Engineer: The target is the UPF0235 protein SAMN02745702_02688 from Desulfovibrionaceae, or one domain of it: MPLPEYAKQHDSEHWTLDVWVQPGAKKSQVEGLHDGCLKIRLMAPAVENKANKALVAFIAKELSLKKNKVQIFRGEKNRRKTVMVEAGAEPSWPV

The starting binder is a nanobody of 113 residues: QVQLQESGGGLVQAGGSLRLSCAASGNAFKDNIMGWYRQAPGKEREFVAAISWGGQTMYADSVKGRFTISRDNAKNTVYLQMNSLKPEDTAVYYCASLLSGYWGQGTQVTVSS

This is the structural model for those sequences.
Amino acid sequence: MPLPEYAKQHDSEHWTLDVWVQPGAKKSQVEGLHDGCLKIRLMAPAVENKANKALVAFIAKELSLKKNKVQIFRGEKNRRKTVMVEAGAEPSWPV
Amino acid sequence: QVQLQESGGGLVQAGGSLRLSCAASGNAFKDNIMGWYRQAPGKEREFVAAISWGGQTMYADSVKGRFTISRDNAKNTVYLQMNSLKPEDTAVYYCASLLSGYWGQGTQVTVSS
């Protein structure tokens, strides 16, 4: 199956995801696509370190990965972020 | 046209060190995730390390604690410092620009026992 627009494969174990993050939600959830990014609402305050930590945990859970296999590689201070993941097989993409 | 060019490979004894460099064009380097891959004869190319524009790093388990990726954003250059080298590290090492898909031609590293 083709990769979703927000995902790019770099090798057999590494992908990047472009995400659009909206903090301050009552629950964390995937909310579809926004401008080619995976739109994610986060139950976290709009405080950079807390929002970024919550994002890593949420993506790790959504993709069934350990947290140390998920890192924000671009956009740490922006709503649009690039997240790099390491996985033993292609992740199950939320949308 | 060459967008990435590796250098610094060579022959080294086990336990030794080498530093690889990768000179990149601005298009391959700016706001990009830079990486090192390696390929030993008869094996598939494997991930070694990646570094974000802001300096976040990811390493293959086989090189953690021995290899360090770094970048000099003013010189459009990525480095791989390889310490405590083992014969198993023998390979052609490739520089890559992950978000734009550019690859270098590779530099040979040979670690003798």
């Amino acid at each position: 199956m083709p990769l979703p627009e927000y995902a790019k494969q770099h090798d057999s174990e590494h992908w990047t995801l472009d995400v659009w993050v909206q903090p301050g939600a009552k629950k964390s959830q995937v909310e579809g696509l926004h401008d080619g990014c995976l739109k994610i609402r986060l139950m976290a305050p709009a405080v950079e370190n807390k929002a970024n930590k919550a994002l890593v945990a949420f993506i790790a859970k959504e993709l069934s990965l350990k947290k140390n296999k998920v890192q924000i590689f671009r956009g740490e201070k922006n709503r649009r972020k690039t997240v790099m993941v390491e996985a033993g097989a292609e992740p199950s993409w939320p949308v | 046209q060459v967008q990435l060019q590796e250098s610094g490979g060579g022959l080294v004894q086990a336990g030794g060190s080498l530093r690889l460099s990768c000179a990149a064009s601005g298009n391959a380097f700016k706001d990009n995730i830079m990486g090192w891959y390696r390929q030993a004869p008869g094996k598939e190319r494997e991930f070694v390390a990646a570094i974000s524009w802001g300096g976040q790093t990811m390493y293959a388990d086989s090189v953690k604690g021995r290899f360090t990726i770094s970048r000099d954003n003013a010189k459009n250059t990525v480095y791989l410092q390889m310490n405590s080298l083992k014969p198993e590290d023998t390979a052609v090492y490739y520089c890559a620009s992950l978000l734009s898909g550019y690859w270098g031609q590779g530099t040979q590293v040979t670690v003798s026992s």

Where do they meet?

Analyst: Mostly along the target's strands. With each chain numbered sequentially, not by an antibody scheme, binder Ile33 in CDR1 and Ser52 and Gln56 in CDR2 gather around target Phe73. Binder Ala50 and Met58 cover target Met84, while Leu98 and Leu99 in CDR3 meet target His10 and Arg74. Framework residues Tyr37 and Phe47 reach target Asp11 and His14. Every structure and effect on binding here comes from computation, not experiment.

Engineer: The first round makes K30S, N32D and Q56N. Do they loosen the binder's hold?

Analyst: No, the predicted hold becomes firmer, and this becomes the parent sequence, the basis for further replacements. Binder Asn56 stays against target Phe73 and adds hydrogen bonds to Glu76 and the Ile72 backbone. Positions 30 and 32 have no stable contact before or after, so the shorter amide is a plausible cause, though not an isolated one.

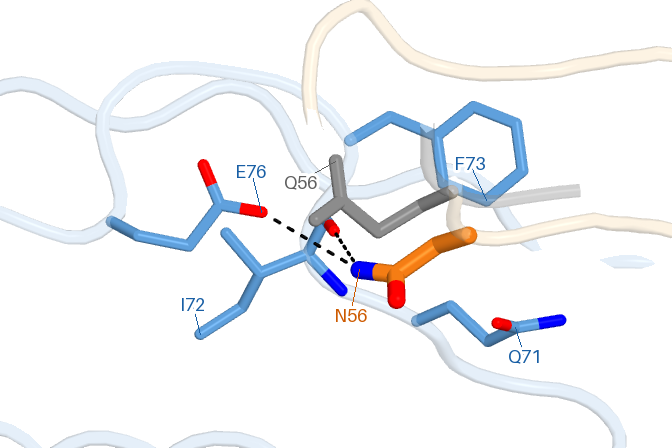
Q56N beside target Gln71, Ile72, Phe73 and Glu76, with the old side chain gray, the new one orange and target residues blue. Only one of the repeated predictions is pictured each time, with dashes for its possible hydrogen bonds; some don't hold up in repeat predictions, and the text doesn't count them.

Engineer: Would L98F be a gain or a loss for binding?

Analyst: A large predicted loss. Binder Phe98 keeps leucine's contact with target His10 and also reaches Met84, which loses its contact with binder Ala50. The ring may crowd its neighbours.

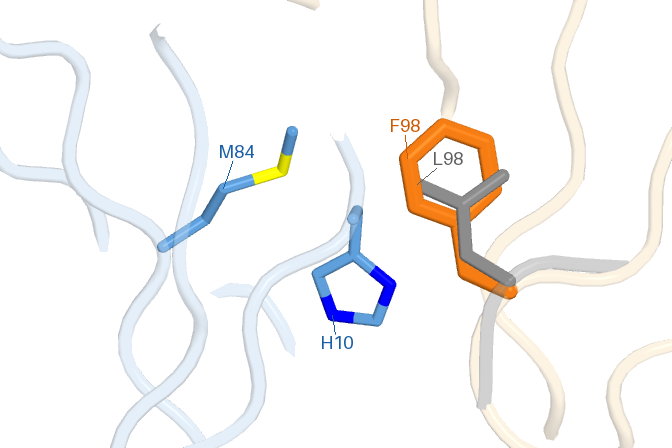
L98F with target His10 and Met84.

Engineer: Statement: I33V, W53Y and L99F together would impair recognition. True?

Analyst: True, predicted recognition is severely impaired. In the parent sequence, Ile33 rests on target Phe73, the Leu99 backbone bonds to target Lys8, and Trp53 has no stable contact. The variant cannot be placed reliably, so its contacts offer no explanation.

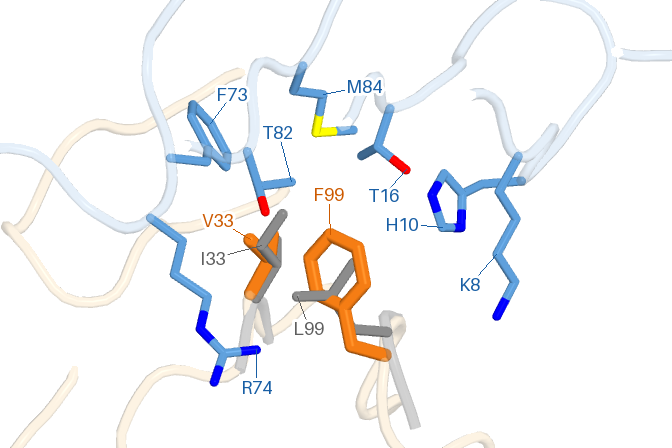
L99F and I33V overlaid on the parent's pose, near target Lys8, His10, Phe73, Arg74 and Met84.

Engineer: Does L98E reduce the hold?

Analyst: Yes, the modelled hold falls sharply. Binder Glu98 still lies against target His10 and adds hydrogen bonds to it and to Lys8. However, binder Tyr37 loses its bond to target Asp11, and binder Asp31 and Asn56 lose their packing against target Arg74 and Phe73. A partly buried charge may cost more than its new bonds repay.

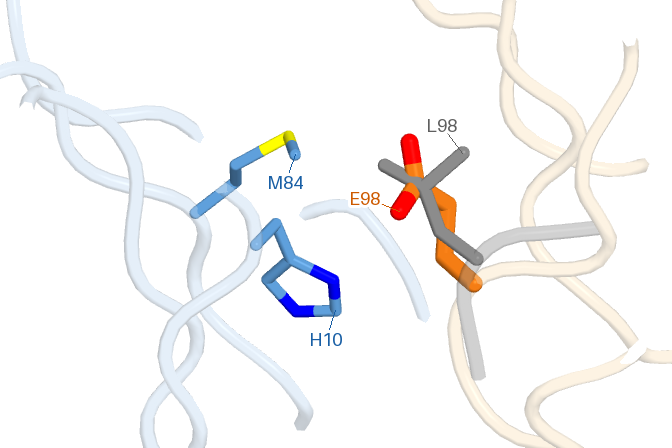
L98E with target His10 and Met84.

Engineer: Are A50L and Y59K together a gain or a loss?

Analyst: A predicted gain, and both enter the parent sequence. Binder Ala50 reaches only target Met84, whereas Leu50 spans His14, Phe73 and Met84, probably filling spare hydrophobic space. Binder position 59 gives up a marginal contact with target Glu86, while neighbouring Met58 gains contacts with target Phe73 and Glu86.

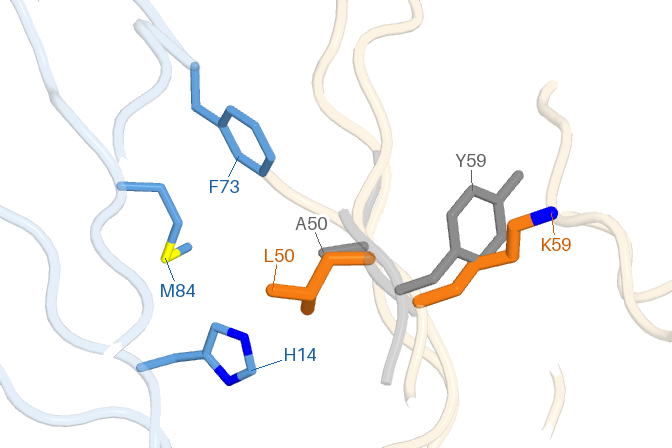
A50L and Y59K, with target His14, Phe73 and Met84.

Engineer: Restoring the tyrosine with K59Y would impair recognition. True?

Analyst: Not true; computed recognition stays about level. Binder Tyr59 merely grazes target Glu86, and Lys59 has no lasting contact. That points to A50L as the source of the previous gain. The parent sequence keeps Lys59.

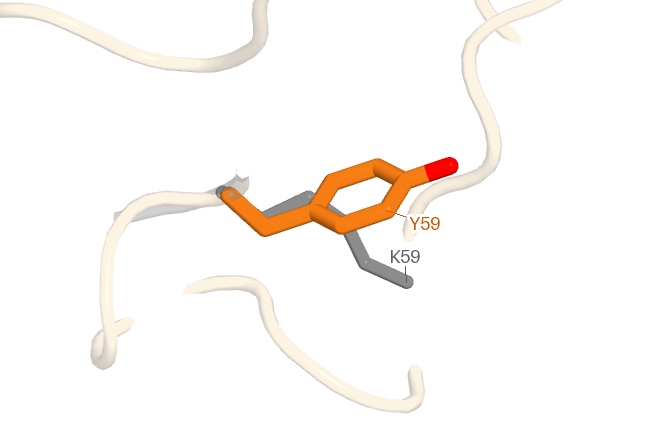
K59Y, with no target residue close enough to draw.

Engineer: Does L99G weaken the hold?

Analyst: Yes, the predicted hold is much weaker. Binder Leu99 lies along target Arg74, whereas glycine only brushes target Lys8. Binder Met58 also loses contact with target Gln71, Phe73 and Glu86. Removing the side chain probably costs both packing and loop rigidity.

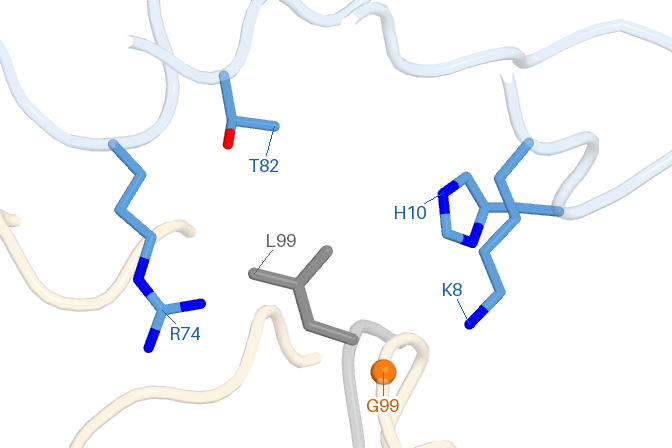
L99G with target Lys8, His10, Arg74 and Thr82.

Engineer: Would L50Y be a gain or a loss?

Analyst: A predicted loss. Binder Tyr50 keeps leucine's contacts with target His14, Phe73 and Met84 and adds a hydrogen bond to Asp11, but binder Met58 leaves target Glu86. The space seems to suit something larger than alanine yet smaller than tyrosine.

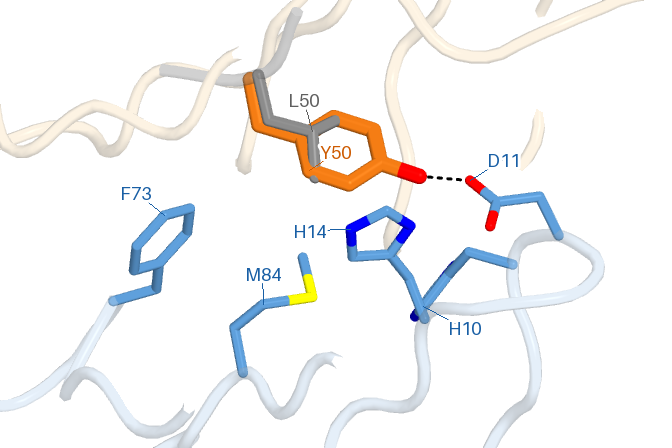
L50Y with target His10, Asp11, His14, Phe73 and Met84.

Engineer: Statement: I33L would impair recognition. True?

Analyst: True, modelled recognition suffers greatly. Binder Ile33 touches target Phe73 and Met84, but Leu33 keeps only Phe73, and binder Leu50 loses target His14 and Met84. Isoleucine and leucine are the same size, so the position of the branch probably matters to the whole cluster.

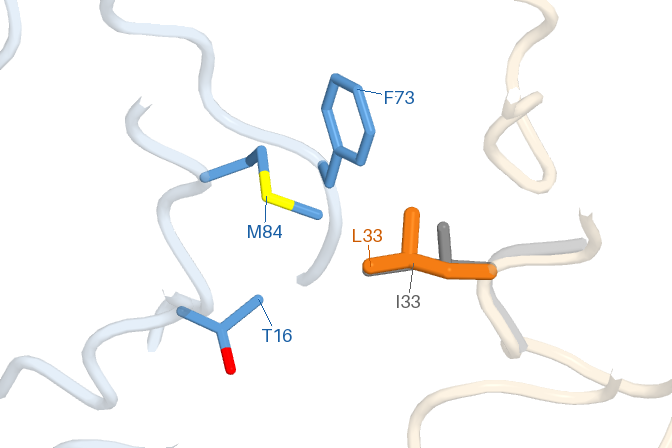
I33L with target Thr16, Phe73 and Met84.

Engineer: Do L50Q and L98Q reduce the hold?

Analyst: Yes, the expected hold drops steeply. The binder's leucines cover target His10, His14, Phe73 and Met84, and with glutamines no dependable arrangement emerges. Polar amides may suit that surface poorly, but this round cannot separate the two replacements.

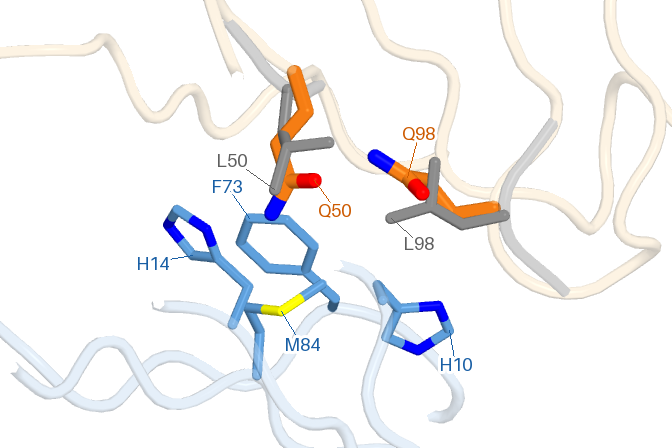
L50Q and L98Q overlaid on the parent's pose, with target His10, His14, Phe73 and Met84.

Engineer: Is S52K a gain or a loss?

Analyst: A large predicted loss. Binder Ser52 sits against target Phe73, and the lysine variant has no trustworthy placement. There may be too little room for a long, charged side chain.

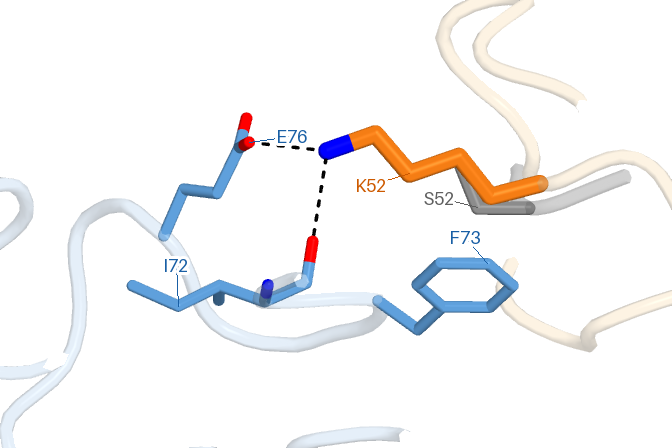
S52K with target Ile72, Phe73 and Glu76.

Engineer: At the same position, S52G would impair recognition. True?

Analyst: Not true; predicted recognition improves greatly, and Gly52 joins the parent sequence. Glycine has less contact with target Phe73 than serine does, but binder Trp53 now forms a backbone-to-backbone hydrogen bond with that residue. The backbone of binder Asp31 also bonds to target Arg74. Losing the side chain probably lets the main chains approach, which fits the lysine result.

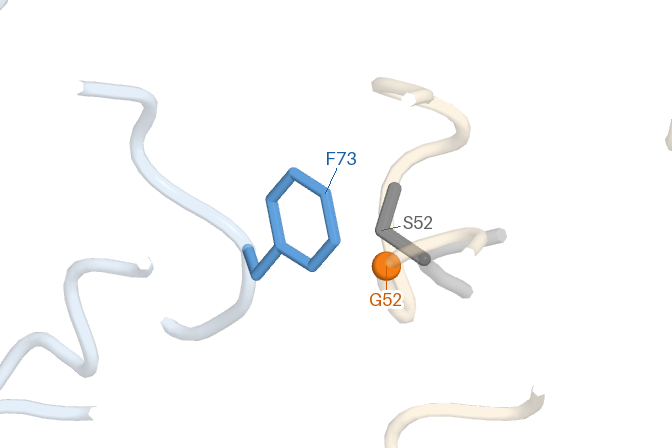
S52G with target Phe73.

Engineer: Do G54Y, L98I and L99I loosen the hold?

Analyst: Yes, the computed hold is reduced. Binder Gly54 only skims target Phe73 and Glu76, whereas Tyr54 rests on Glu76 and Lys77. The isoleucines keep the leucines' partners, target His10 and Arg74, but binder Asp31 loses its salt bridge to Arg74. No single replacement can be blamed.

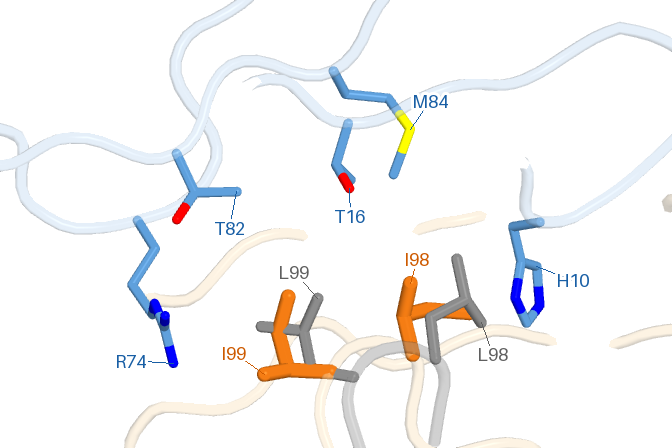
L99I and L98I with target His10, Thr16, Arg74, Thr82 and Met84.

Engineer: Would M58L be a gain or a loss?

Analyst: A predicted loss. Binder Met58 stretches across target Lys69, Gln71, Phe73, Met84 and Glu86, while leucine reaches only Phe73 and Glu86. Backbone bonds from binder Asp31 and Thr57 to the target disappear too. Methionine's length and flexibility appear to suit this broad patch.

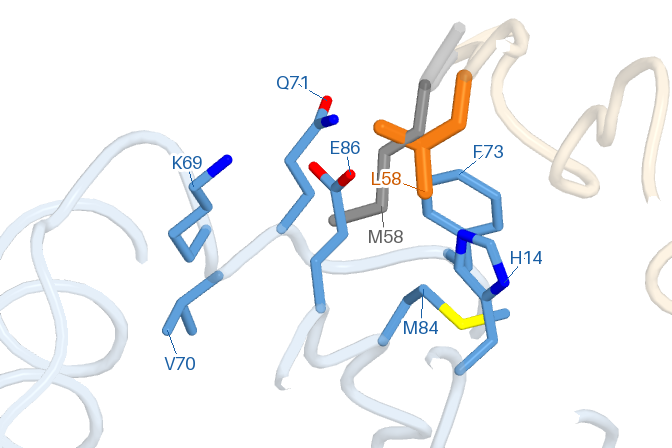
M58L with target residues including Lys69, Gln71, Phe73, Met84 and Glu86.

Engineer: Statement: N56D would impair recognition. True?

Analyst: True, recognition is predicted to suffer. Binder Asp56 stays on target Phe73 but loses asparagine's hydrogen bond to the Ile72 backbone and puts a negative charge near Glu76. Aspartate lacks the amide's hydrogen donor, so both the missing bond and repulsion are plausible causes.

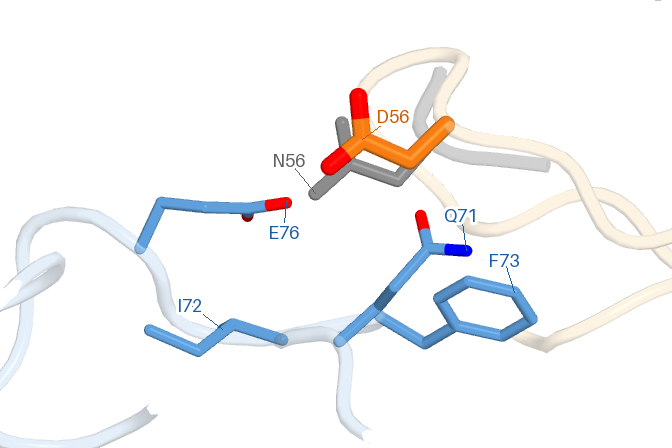
N56D with target Gln71, Ile72, Phe73 and Glu76.

Engineer: Do D31L, L98N and L99E reduce the hold?

Analyst: Yes, the predicted hold is far weaker. In the parent sequence, Asp31 and Leu99 engage target Arg74, and Leu98 meets target His10. The variant finds no reliable binding position. Making both CDR3 leucines polar may be responsible, but D31L could contribute.

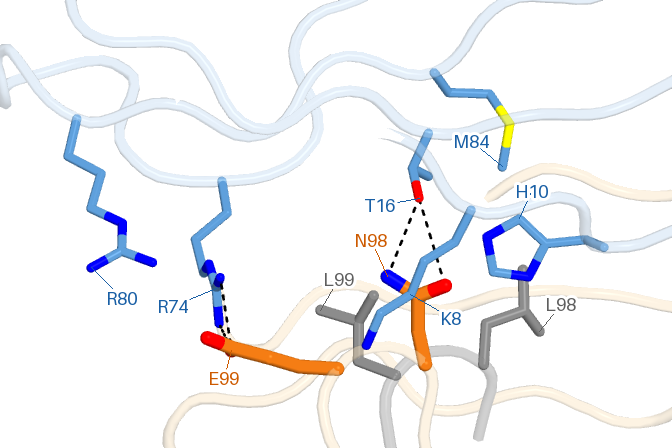
L98N and L99E with target residues including Lys8, His10, Arg74 and Met84.

Engineer: Are L50I and L98G a gain or a loss?

Analyst: A large computed loss. Binder Leu50 covers target His14, Phe73 and Met84, and binder Leu98 covers target His10, but the variant's placement is too uncertain to assign contacts. Altered branching, the missing side chain, or both could matter.

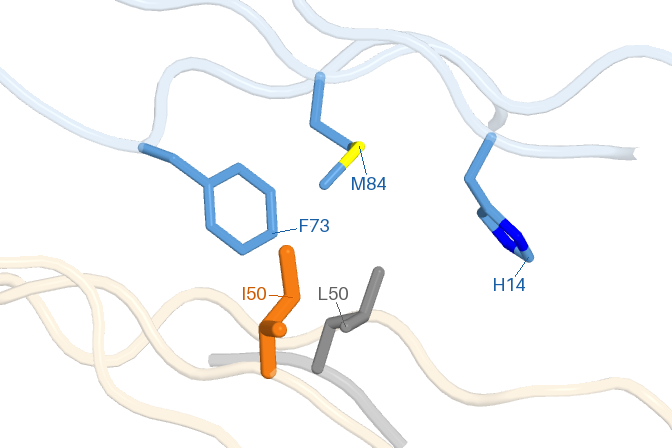
L50I with target His14, Phe73 and Met84.

Engineer: I51F with N56S would impair recognition. True?

Analyst: True, modelled recognition declines. Binder position 51 hardly meets target Phe73 with either side chain. Binder Ser56 keeps asparagine's contacts with target Ile72 and Phe73 and adds Gln71, while binder Asp31 loses its backbone bond to target Arg74. The local contacts do not explain the decline.

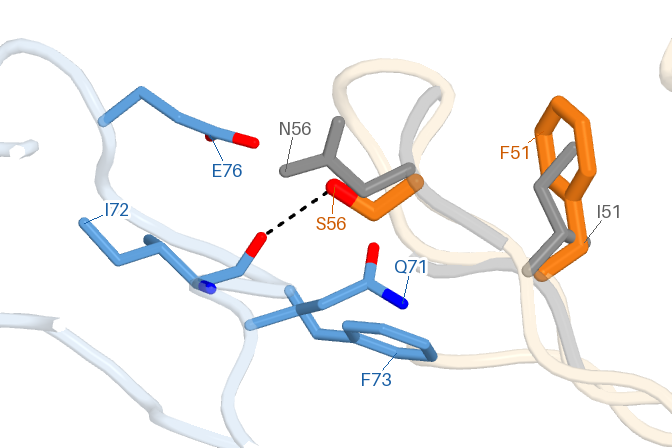
N56S and I51F with target Gln71, Ile72, Phe73 and Glu76.

Engineer: Does D31N reduce the hold?

Analyst: No, the predicted hold is essentially unaffected, and the parent sequence keeps Asp31. Binder Asn31 loses the salt bridge to target Arg74 but retains the packing and backbone hydrogen bond, suggesting that the charge adds little.

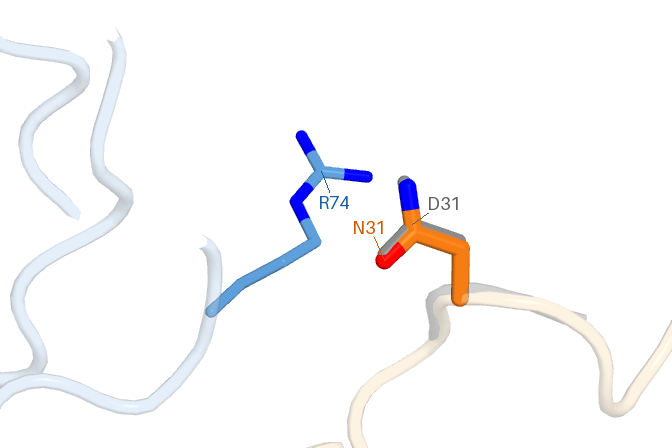
D31N with target Arg74.

Engineer: Which design comes out best overall?

Analyst: The one carrying K30S, N32D, A50L, S52G, Q56N and Y59K. Its interface is confidently modelled, and it is predicted to bind far better than the start: QVQLQESGGGLVQAGGSLRLSCAASGNAFSDDIMGWYRQAPGKEREFVALIGWGGNTMKADSVKGRFTISRDNAKNTVYLQMNSLKPEDTAVYYCASLLSGYWGQGTQVTVSS

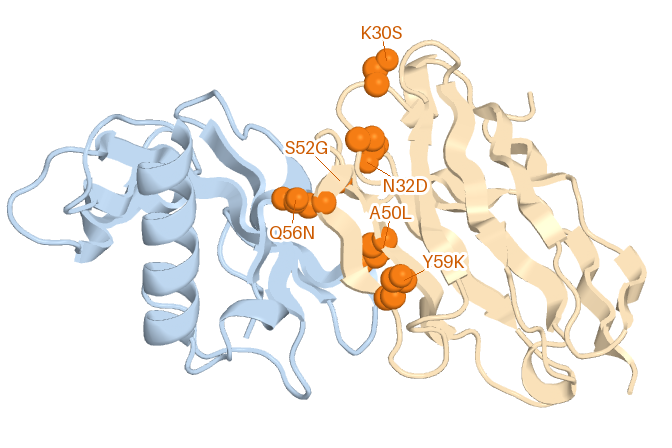
The whole final complex, with the target pale blue, the binder pale orange and side chains that differ from the start as orange spheres.

Engineer: What does this target want from a binder?

Analyst: The predictions favor a closely fitted hydrophobic cover for target Phe73 and Met84, made of the binder's branched Ile33, medium-sized Leu50 and long, flexible Met58. They favor glycine at binder position 52, apparently so that the Trp53 backbone can pair with the target's strand. Nearby, the binder's neutral Asn56 bonds to the backbone of target Ile72, and its Thr57 backbone bonds to target Gln71.

Around that core, they favor leucines at binder positions 98 and 99, against target His10 and Arg74. Binder Tyr37 and Phe47 still meet target Asp11 and His14, though no round varies them. Binder position 31 accepts aspartate or asparagine, and 59 accepts lysine or tyrosine.

In the binder, the predictions argue against lysine at 52, aromatic bulk at 50 or 98, negative charge at 56 or 98, glycine at 99, and even leucine at 33 or 58. They favor added hydrogen bonds where the surrounding packing survives.